Substitutions in a minibinder against pyrrolidone-carboxylate peptidase

The target was pyrrolidone-carboxylate peptidase from Brachyspira hyodysenteriae.

Target sequence: MKALITGFEPFDKEEINPSWEAVSSLHNNIDDIEIIKLKLPTVFKKSYEKLFDSLENIKPDIVICVGQAGGRYEISLERVAVNIDDAGIKDNEGNQPIDEIIFNDGENAYFSRLPIKRIKEELNKISIPSAVSNTAGTFVCNHIMYSLLYYIKKNNLNIKGGFIHVPYITEQILDKPNTPYMTKDMIVKALEVIIKTSLYN

Starting binder sequence: SREDLLADLDDDGEIERVIEEMLAEIEREHGFRISPRLREVATAVMFVERQQMRREGDFSLAALRAFAVDILRDFHR

Predicted structure:
Amino acid sequence: MKALITGFEPFDKEEINPSWEAVSSLHNNIDDIEIIKLKLPTVFKKSYEKLFDSLENIKPDIVICVGQAGGRYEISLERVAVNIDDAGIKDNEGNQPIDEIIFNDGENAYFSRLPIKRIKEELNKISIPSAVSNTAGTFVCNHIMYSLLYYIKKNNLNIKGGFIHVPYITEQILDKPNTPYMTKDMIVKALEVIIKTSLYN
Amino acid sequence: SREDLLADLDDDGEIERVIEEMLAEIEREHGFRISPRLREVATAVMFVERQQMRREGDFSLAALRAFAVDILRDFHR
């Protein structure tokens, strides 16, 4: 079995992105699952172009996109992606789409293909806090989640896919008083559980 | 109440109208300003979530309304 796990490059004046720090720290294999890691640009359109190219070449059994959600205490299991780019800041190439449709021939929303409620239960068993999140926002994270699910649906693929938001890690909050975080090791462990729970049902 | 009917309605058009009324009520209560395009997306998302809750046998009006508040807050300009 092959798992494609993505993280994002740093953005918005951060020197690191916890999603990539965690994804790049995964072992190359978990049991009989090969882990293929992909770093995505934090750039509208270019992010899904890179993702789609990798999906075509790798043909994974599962795709999990991981992104940063600063200020959260917990792993966020994203339930839904919506067909709108509506950016409150510029991406890493200066794009700032406002109320723009991602794909004109796509549905208004696509729902995660991960077993997010079961994942929450499994994470709770190992004392890693998580929640089902009802919105992934309307920035690059939602953009990639929507694009992934659109691609799966449009091409009638039998693969699992979804998006996970992770908090800041410890090195990001040293100069941010009263700021929630999660250690990188906890995030890596959470990702391992998410991969196994999603593939082994 | 009209919101209580969401548990039992089977007509898609009636379900959508009741959802639209609930969203409009939430917009007024919270002072949200939602574009027509984003309201259309919110209605579609809420319809699918309601159907999923019913299929799983765990429909909760409070949970559906909380989901609506989360979505509209995110869409607020």

All structures and binding changes described here were predicted by a computational model, and none was observed experimentally.

The first design combined S to H at position 35, R to Y at 37, V to Y at 48 and F to K at 67, which left it a far weaker predicted binder than the start. On binder helix 3, R37 had rested against target I84 and I101, and V48 against target F111. On helix 4, F67 had met target R79 and N134. The variant could not be placed reliably, so disrupted packing was only a plausible explanation. The start remained the running best.

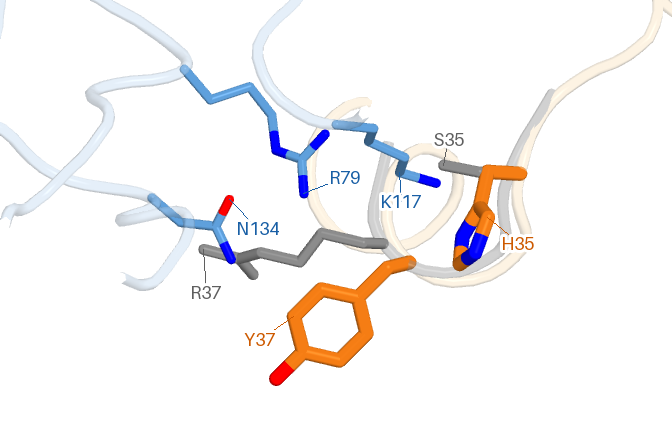
R to Y at 37 and S to H at 35, with the old binder laid onto the new pose, old side chains gray, new ones orange and target R79, K117 and N134 blue. Throughout, dashed lines are the polar contacts of just the one model drawn; the text follows the consensus of the predictions, so the two can differ.

For L to E at position 5, E to K at 40 and E to Q at 49, the predicted binding verdict was neutral. Binder positions 5 and 40 had little contact before or after. On helix 3, uncharged Q49 still lay against target R79 but lacked glutamate's salt bridge. Among other shifts, binder S35 gained a hydrogen bond to target D99, while binder D70 lost one to target N134. Gains may have offset losses, and the substitutions were not kept.

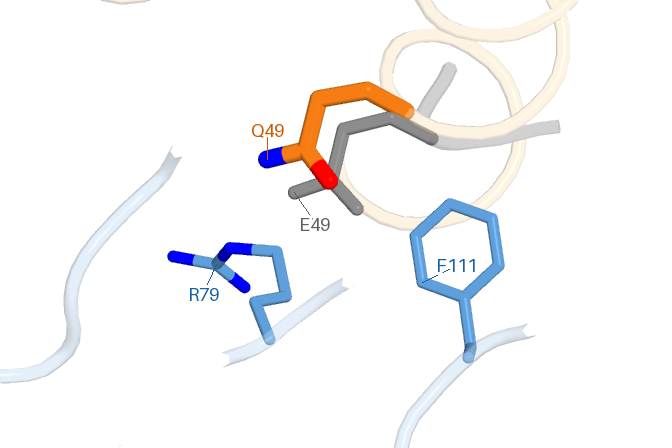
E to Q at 49, with target R79 and F111.

S to T at position 35 was predicted to destabilize the complex. This binder loop serine had only grazed target D99. Threonine's extra methyl group may have constrained the loop, but no trustworthy pose emerged to show it.

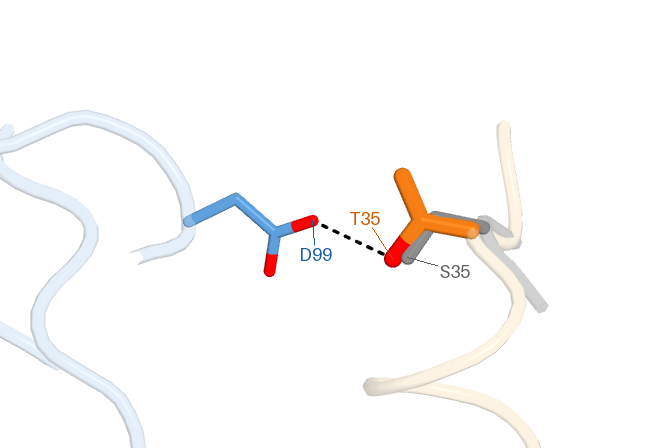
S to T at 35, with target D99.

Carrying S to F at position 35, the design was expected to bind more weakly than the running best. A large aromatic ring may have been a poor replacement for a small hydroxyl near the target's acidic D99, although the new contacts were uncertain.

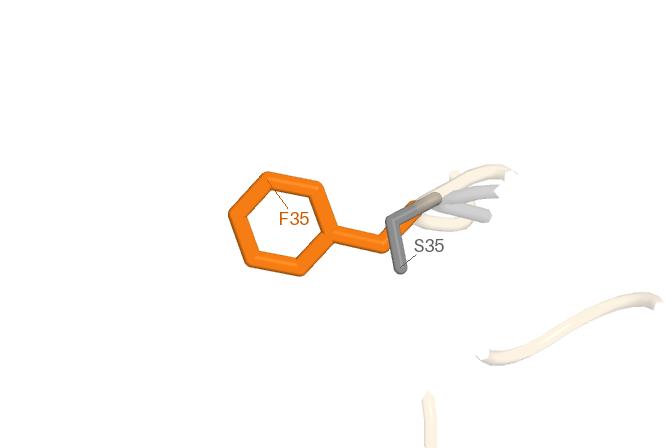
S to F at 35, with the old binder laid onto the new pose and no target residue near enough to draw.

With E to Q at position 49 alone, predicted binding was unchanged from the running best. Binder Q49 lost the salt bridge to target R79, and binder R77 lost its bridges to target D86 and D99, while binder S35 and R37 engaged target D99. The charge at 49 therefore seemed dispensable, but the substitution was not adopted.

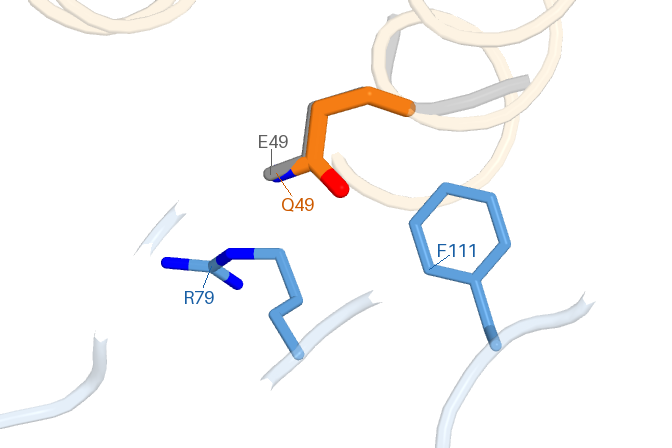
E to Q at 49, with target R79 and F111.

D to N at position 70 left the design a weaker predicted binder. On binder helix 4, D70 had hydrogen-bonded to target N134. Asparagine offered a similar shape without the charge, yet the model could not settle on a pose. That bond had vanished harmlessly in the second design, so its loss alone would not explain this result.

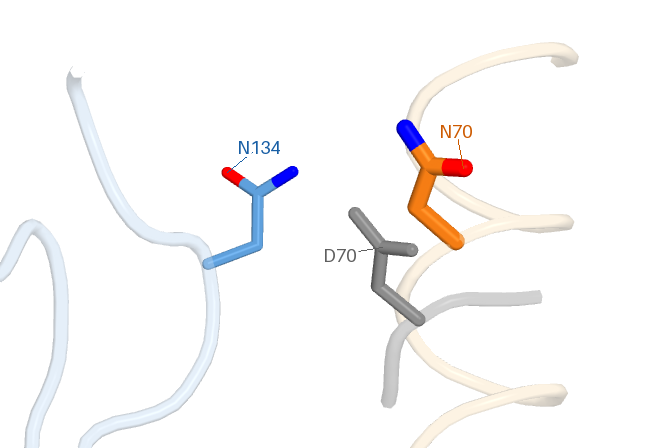
D to N at 70, with target N134.

For L to D at position 38, V to L at 45, Q to R at 52 and F to Y at 67, the computed verdict was strongly unfavorable. Binder L38 had leaned on target I84, and binder F67 on target R79 and N134, while V45 and Q52 on helix 3 had only brushed the target. Aspartate beside a hydrophobic patch and near target D86 and D99 could have been costly, but the placement was unreliable and no substitution could be singled out.

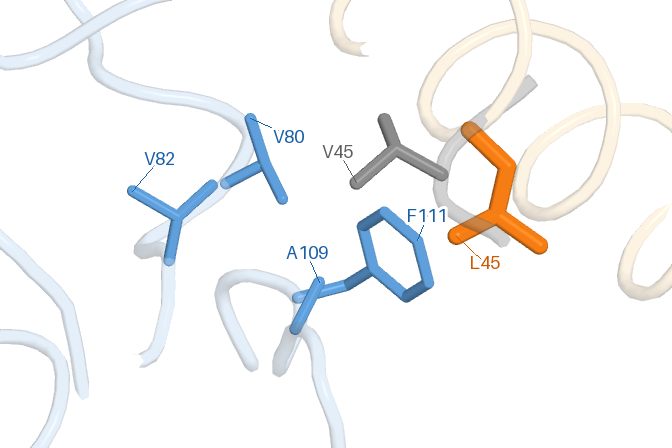
V to L at 45, with target V80, V82, A109 and F111.

Together, E to S at position 40, A to Y at 44, Q to Y at 52 and R to Y at 77 destabilized the modelled complex. Binder A44 had sat against target N108, and the binder's terminal R77 had paired with target D86 and D99. The other two had made only glancing contact. Tyrosine might have crowded position 44, though there was no dependable structure to confirm this.

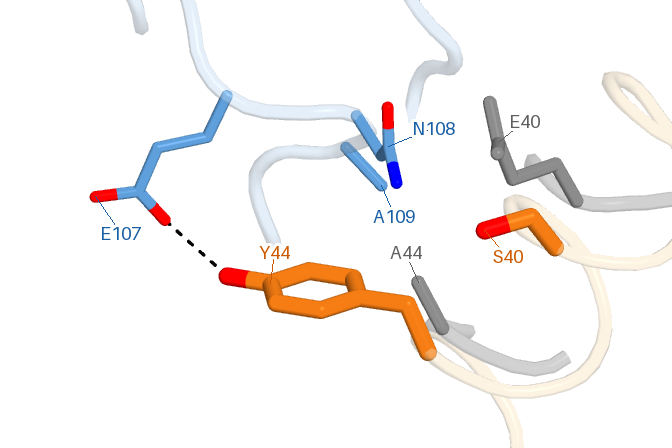
A to Y at 44 and E to S at 40, with target E107, N108 and A109.

Carrying D to T at position 70, the design was predicted to be a weaker binder than the running best. Its pose was unresolved, as was the fate of the hydrogen bond to target N134. With asparagine and threonine both faring worse, the negative charge at this binder position seemed useful.

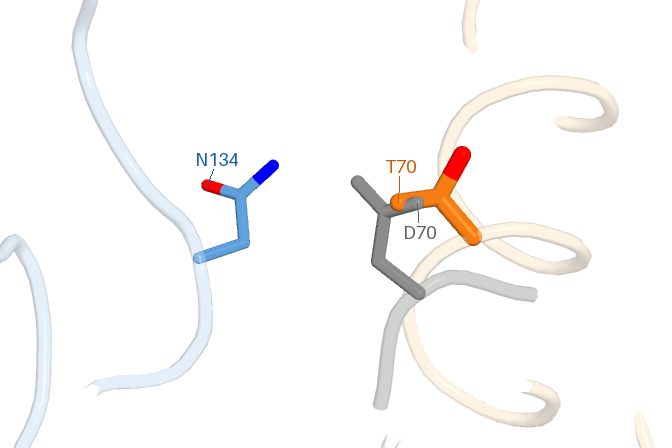
D to T at 70, with target N134.

With R to L at position 37, L to W at 38 and V to T at 41, modelled binding was essentially unchanged. On helix 3, the large W38 kept contact with target I84, reached target D86 and T138, and hydrogen-bonded to target D99. However, binder positions 37 and 41 let go of target I101 and N108, respectively, and binder E56 lost its salt bridge to target K117. These changes apparently cancelled, and the start stayed the running best.

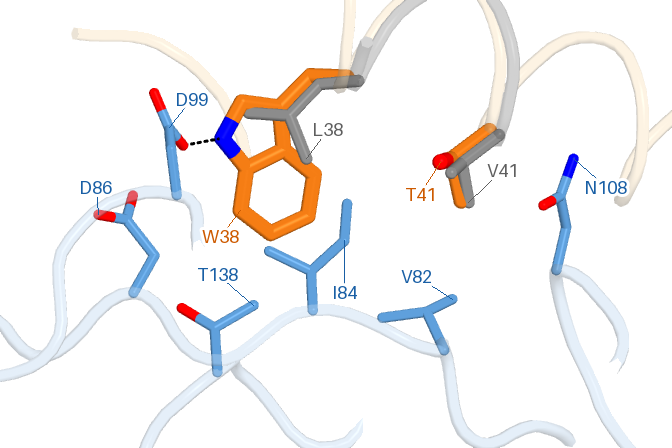
L to W at 38 and V to T at 41, with target V82, I84, D86, D99, N108 and T138.

A to D at position 44 left the design a far stronger predicted binder. On helix 3, alanine had merely rested against target N108, whereas aspartate kept that contact and added a hydrogen bond. A carboxylate is a good acceptor for an asparagine amide, which probably explained the gain, even though binder E49 stopped packing against target R79. This design became the running best.

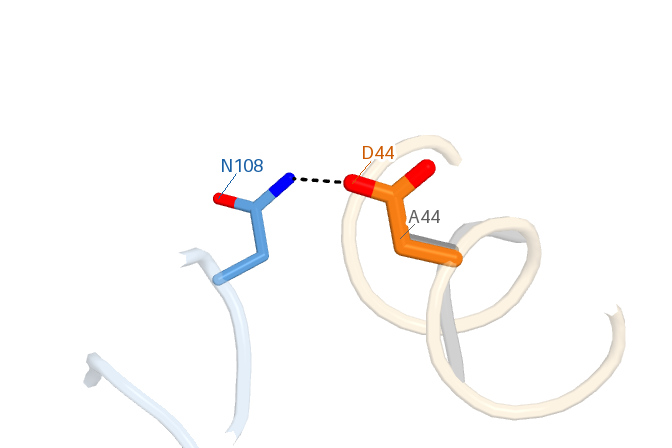
A to D at 44, with target N108.

For A to L at position 66, F to Q at 67 and D to L at 70, the predicted verdict was strongly unfavorable. All three lay on binder helix 4 near target N134. F67 had also covered target R79, V80 and F111, and D70 had supplied a hydrogen bond that leucine could not. Removing both ring and carboxylate may have undermined this helix's hold, though no clear binding arrangement emerged.

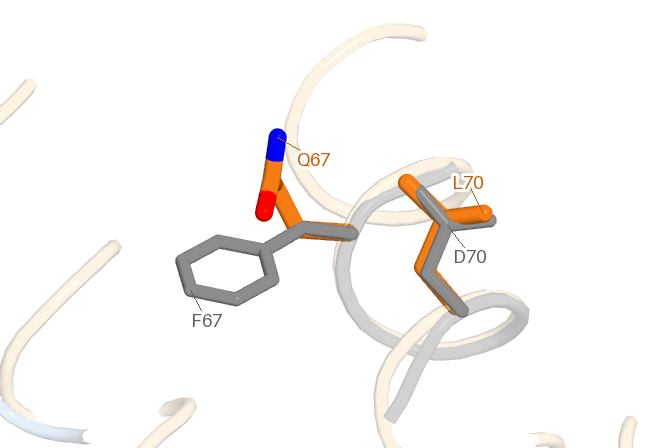
F to Q at 67 and D to L at 70, with the old binder laid onto the new pose and no target residue near enough to draw.

D to A at position 74 left the predicted stability of the complex about the same. On helix 4, alanine still touched target T135 but gave up hydrogen bonds to it and to the backbone of target G137. Those bonds may have been worth little, or new packing elsewhere on target I98 and D99 may have compensated. The running best kept D74.

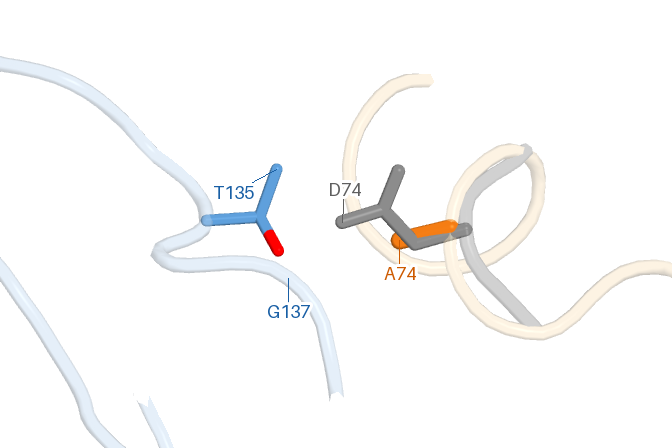
D to A at 74, with target T135 and G137.

Carrying D to S at position 44, V to I at 48 and F to L at 75, the design was expected to bind far more weakly than the running best. Binder S44 retained the hydrogen bond to target N108, and binder I48 still met target F111. On helix 4, however, F75 had covered target V82, I84 and T138, whereas leucine met only target G137. Lost aromatic packing was a plausible cause, but so were the missing charge at 44 and a broken salt bridge between binder D58 and target K117.

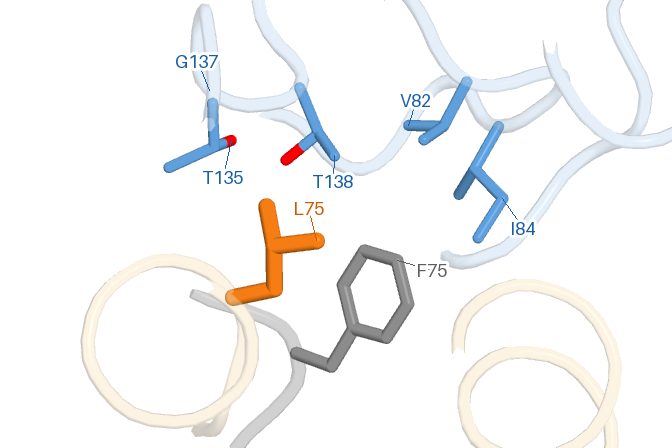
F to L at 75, with target V82, I84, T135, G137 and T138.

With L to K at position 38, V to A at 45, V to M at 48 and E to F at 49, predicted binding improved. Along helix 3, K38 kept the contact with target I84, reached target D99 and formed a salt bridge with target D86, a mixed surface suited to lysine's long chain and charged tip. Binder A45 withdrew from target V80, but binder M48 spanned target A109 and F111. Binder F49 traded a salt bridge for packing against target R79 and F111. The individual contributions could not be separated, and all four joined D44 in the running best.

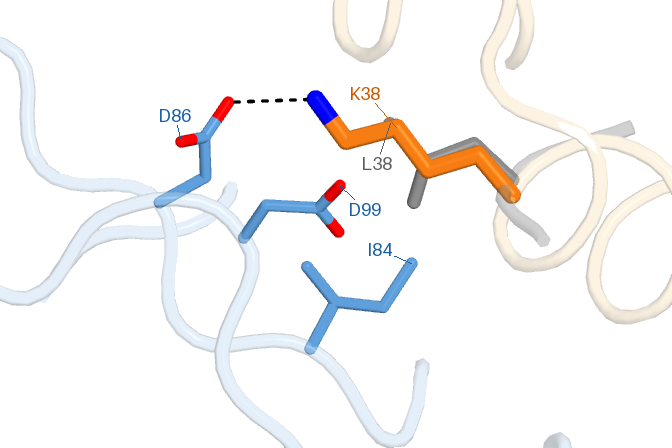
L to K at 38, with target I84, D86 and D99.

S to T at position 35, Q to I at 52 and A to E at 63 left the design a stronger predicted binder. Binder T35 preserved the loop's hydrogen bond to target D99. On helix 3, I52 lost a hydrogen bond to target R79 but offered target F111 a more hydrophobic neighbor, and binder F67 also settled against that ring. E63 on helix 4 made no lasting contact. Better burial of target F111 may have helped, but no substitution could claim the credit, and T35 alone had fared worse in the starting design. All three were kept.

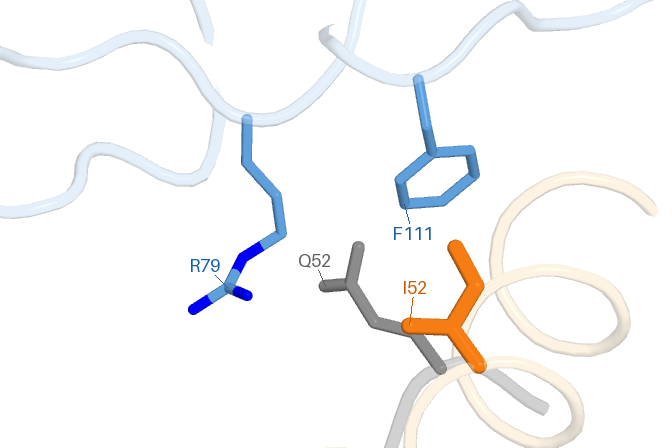
Q to I at 52, with target R79 and F111.

That design was the best overall, with a confidently modelled interface and far better predicted binding than the start. It carried T35, K38, D44, A45, M48, F49, I52 and E63.

Final binder sequence: SREDLLADLDDDGEIERVIEEMLAEIEREHGFRITPRKREVATDAMFMFRQIMRREGDFSLAELRAFAVDILRDFHR

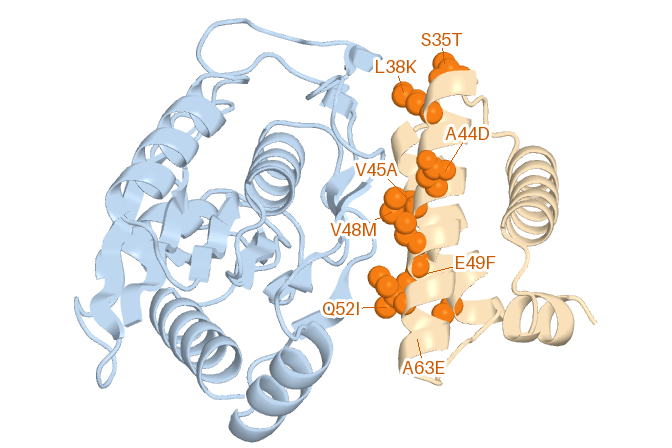
The whole final complex, with the target pale blue, the binder pale orange and side chains that differ from the start as orange spheres.

The predictions favored a binder that covered the target's hydrophobic strand residues with helices 3 and 4. Binder V41 and F75 lay over target V82 and I84, while binder M48, F49, I52 and F67 surrounded target F111. Among polar partners, aspartate at binder position 44, facing target N108, had the clearest support, and aspartate was also preferred at 70, facing target N134. The best design matched charges too, with binder R37 and K38 against target D99 and D86, and binder E56 and D58 against target K117.

The predictions disfavored neutral replacements at binder position 70 and phenylalanine at 35. Replacing binder F67 or F75 also looked risky, although both were changed only alongside other substitutions. By contrast, the acidic side chains at binder positions 49 and 74 could be removed with little predicted cost.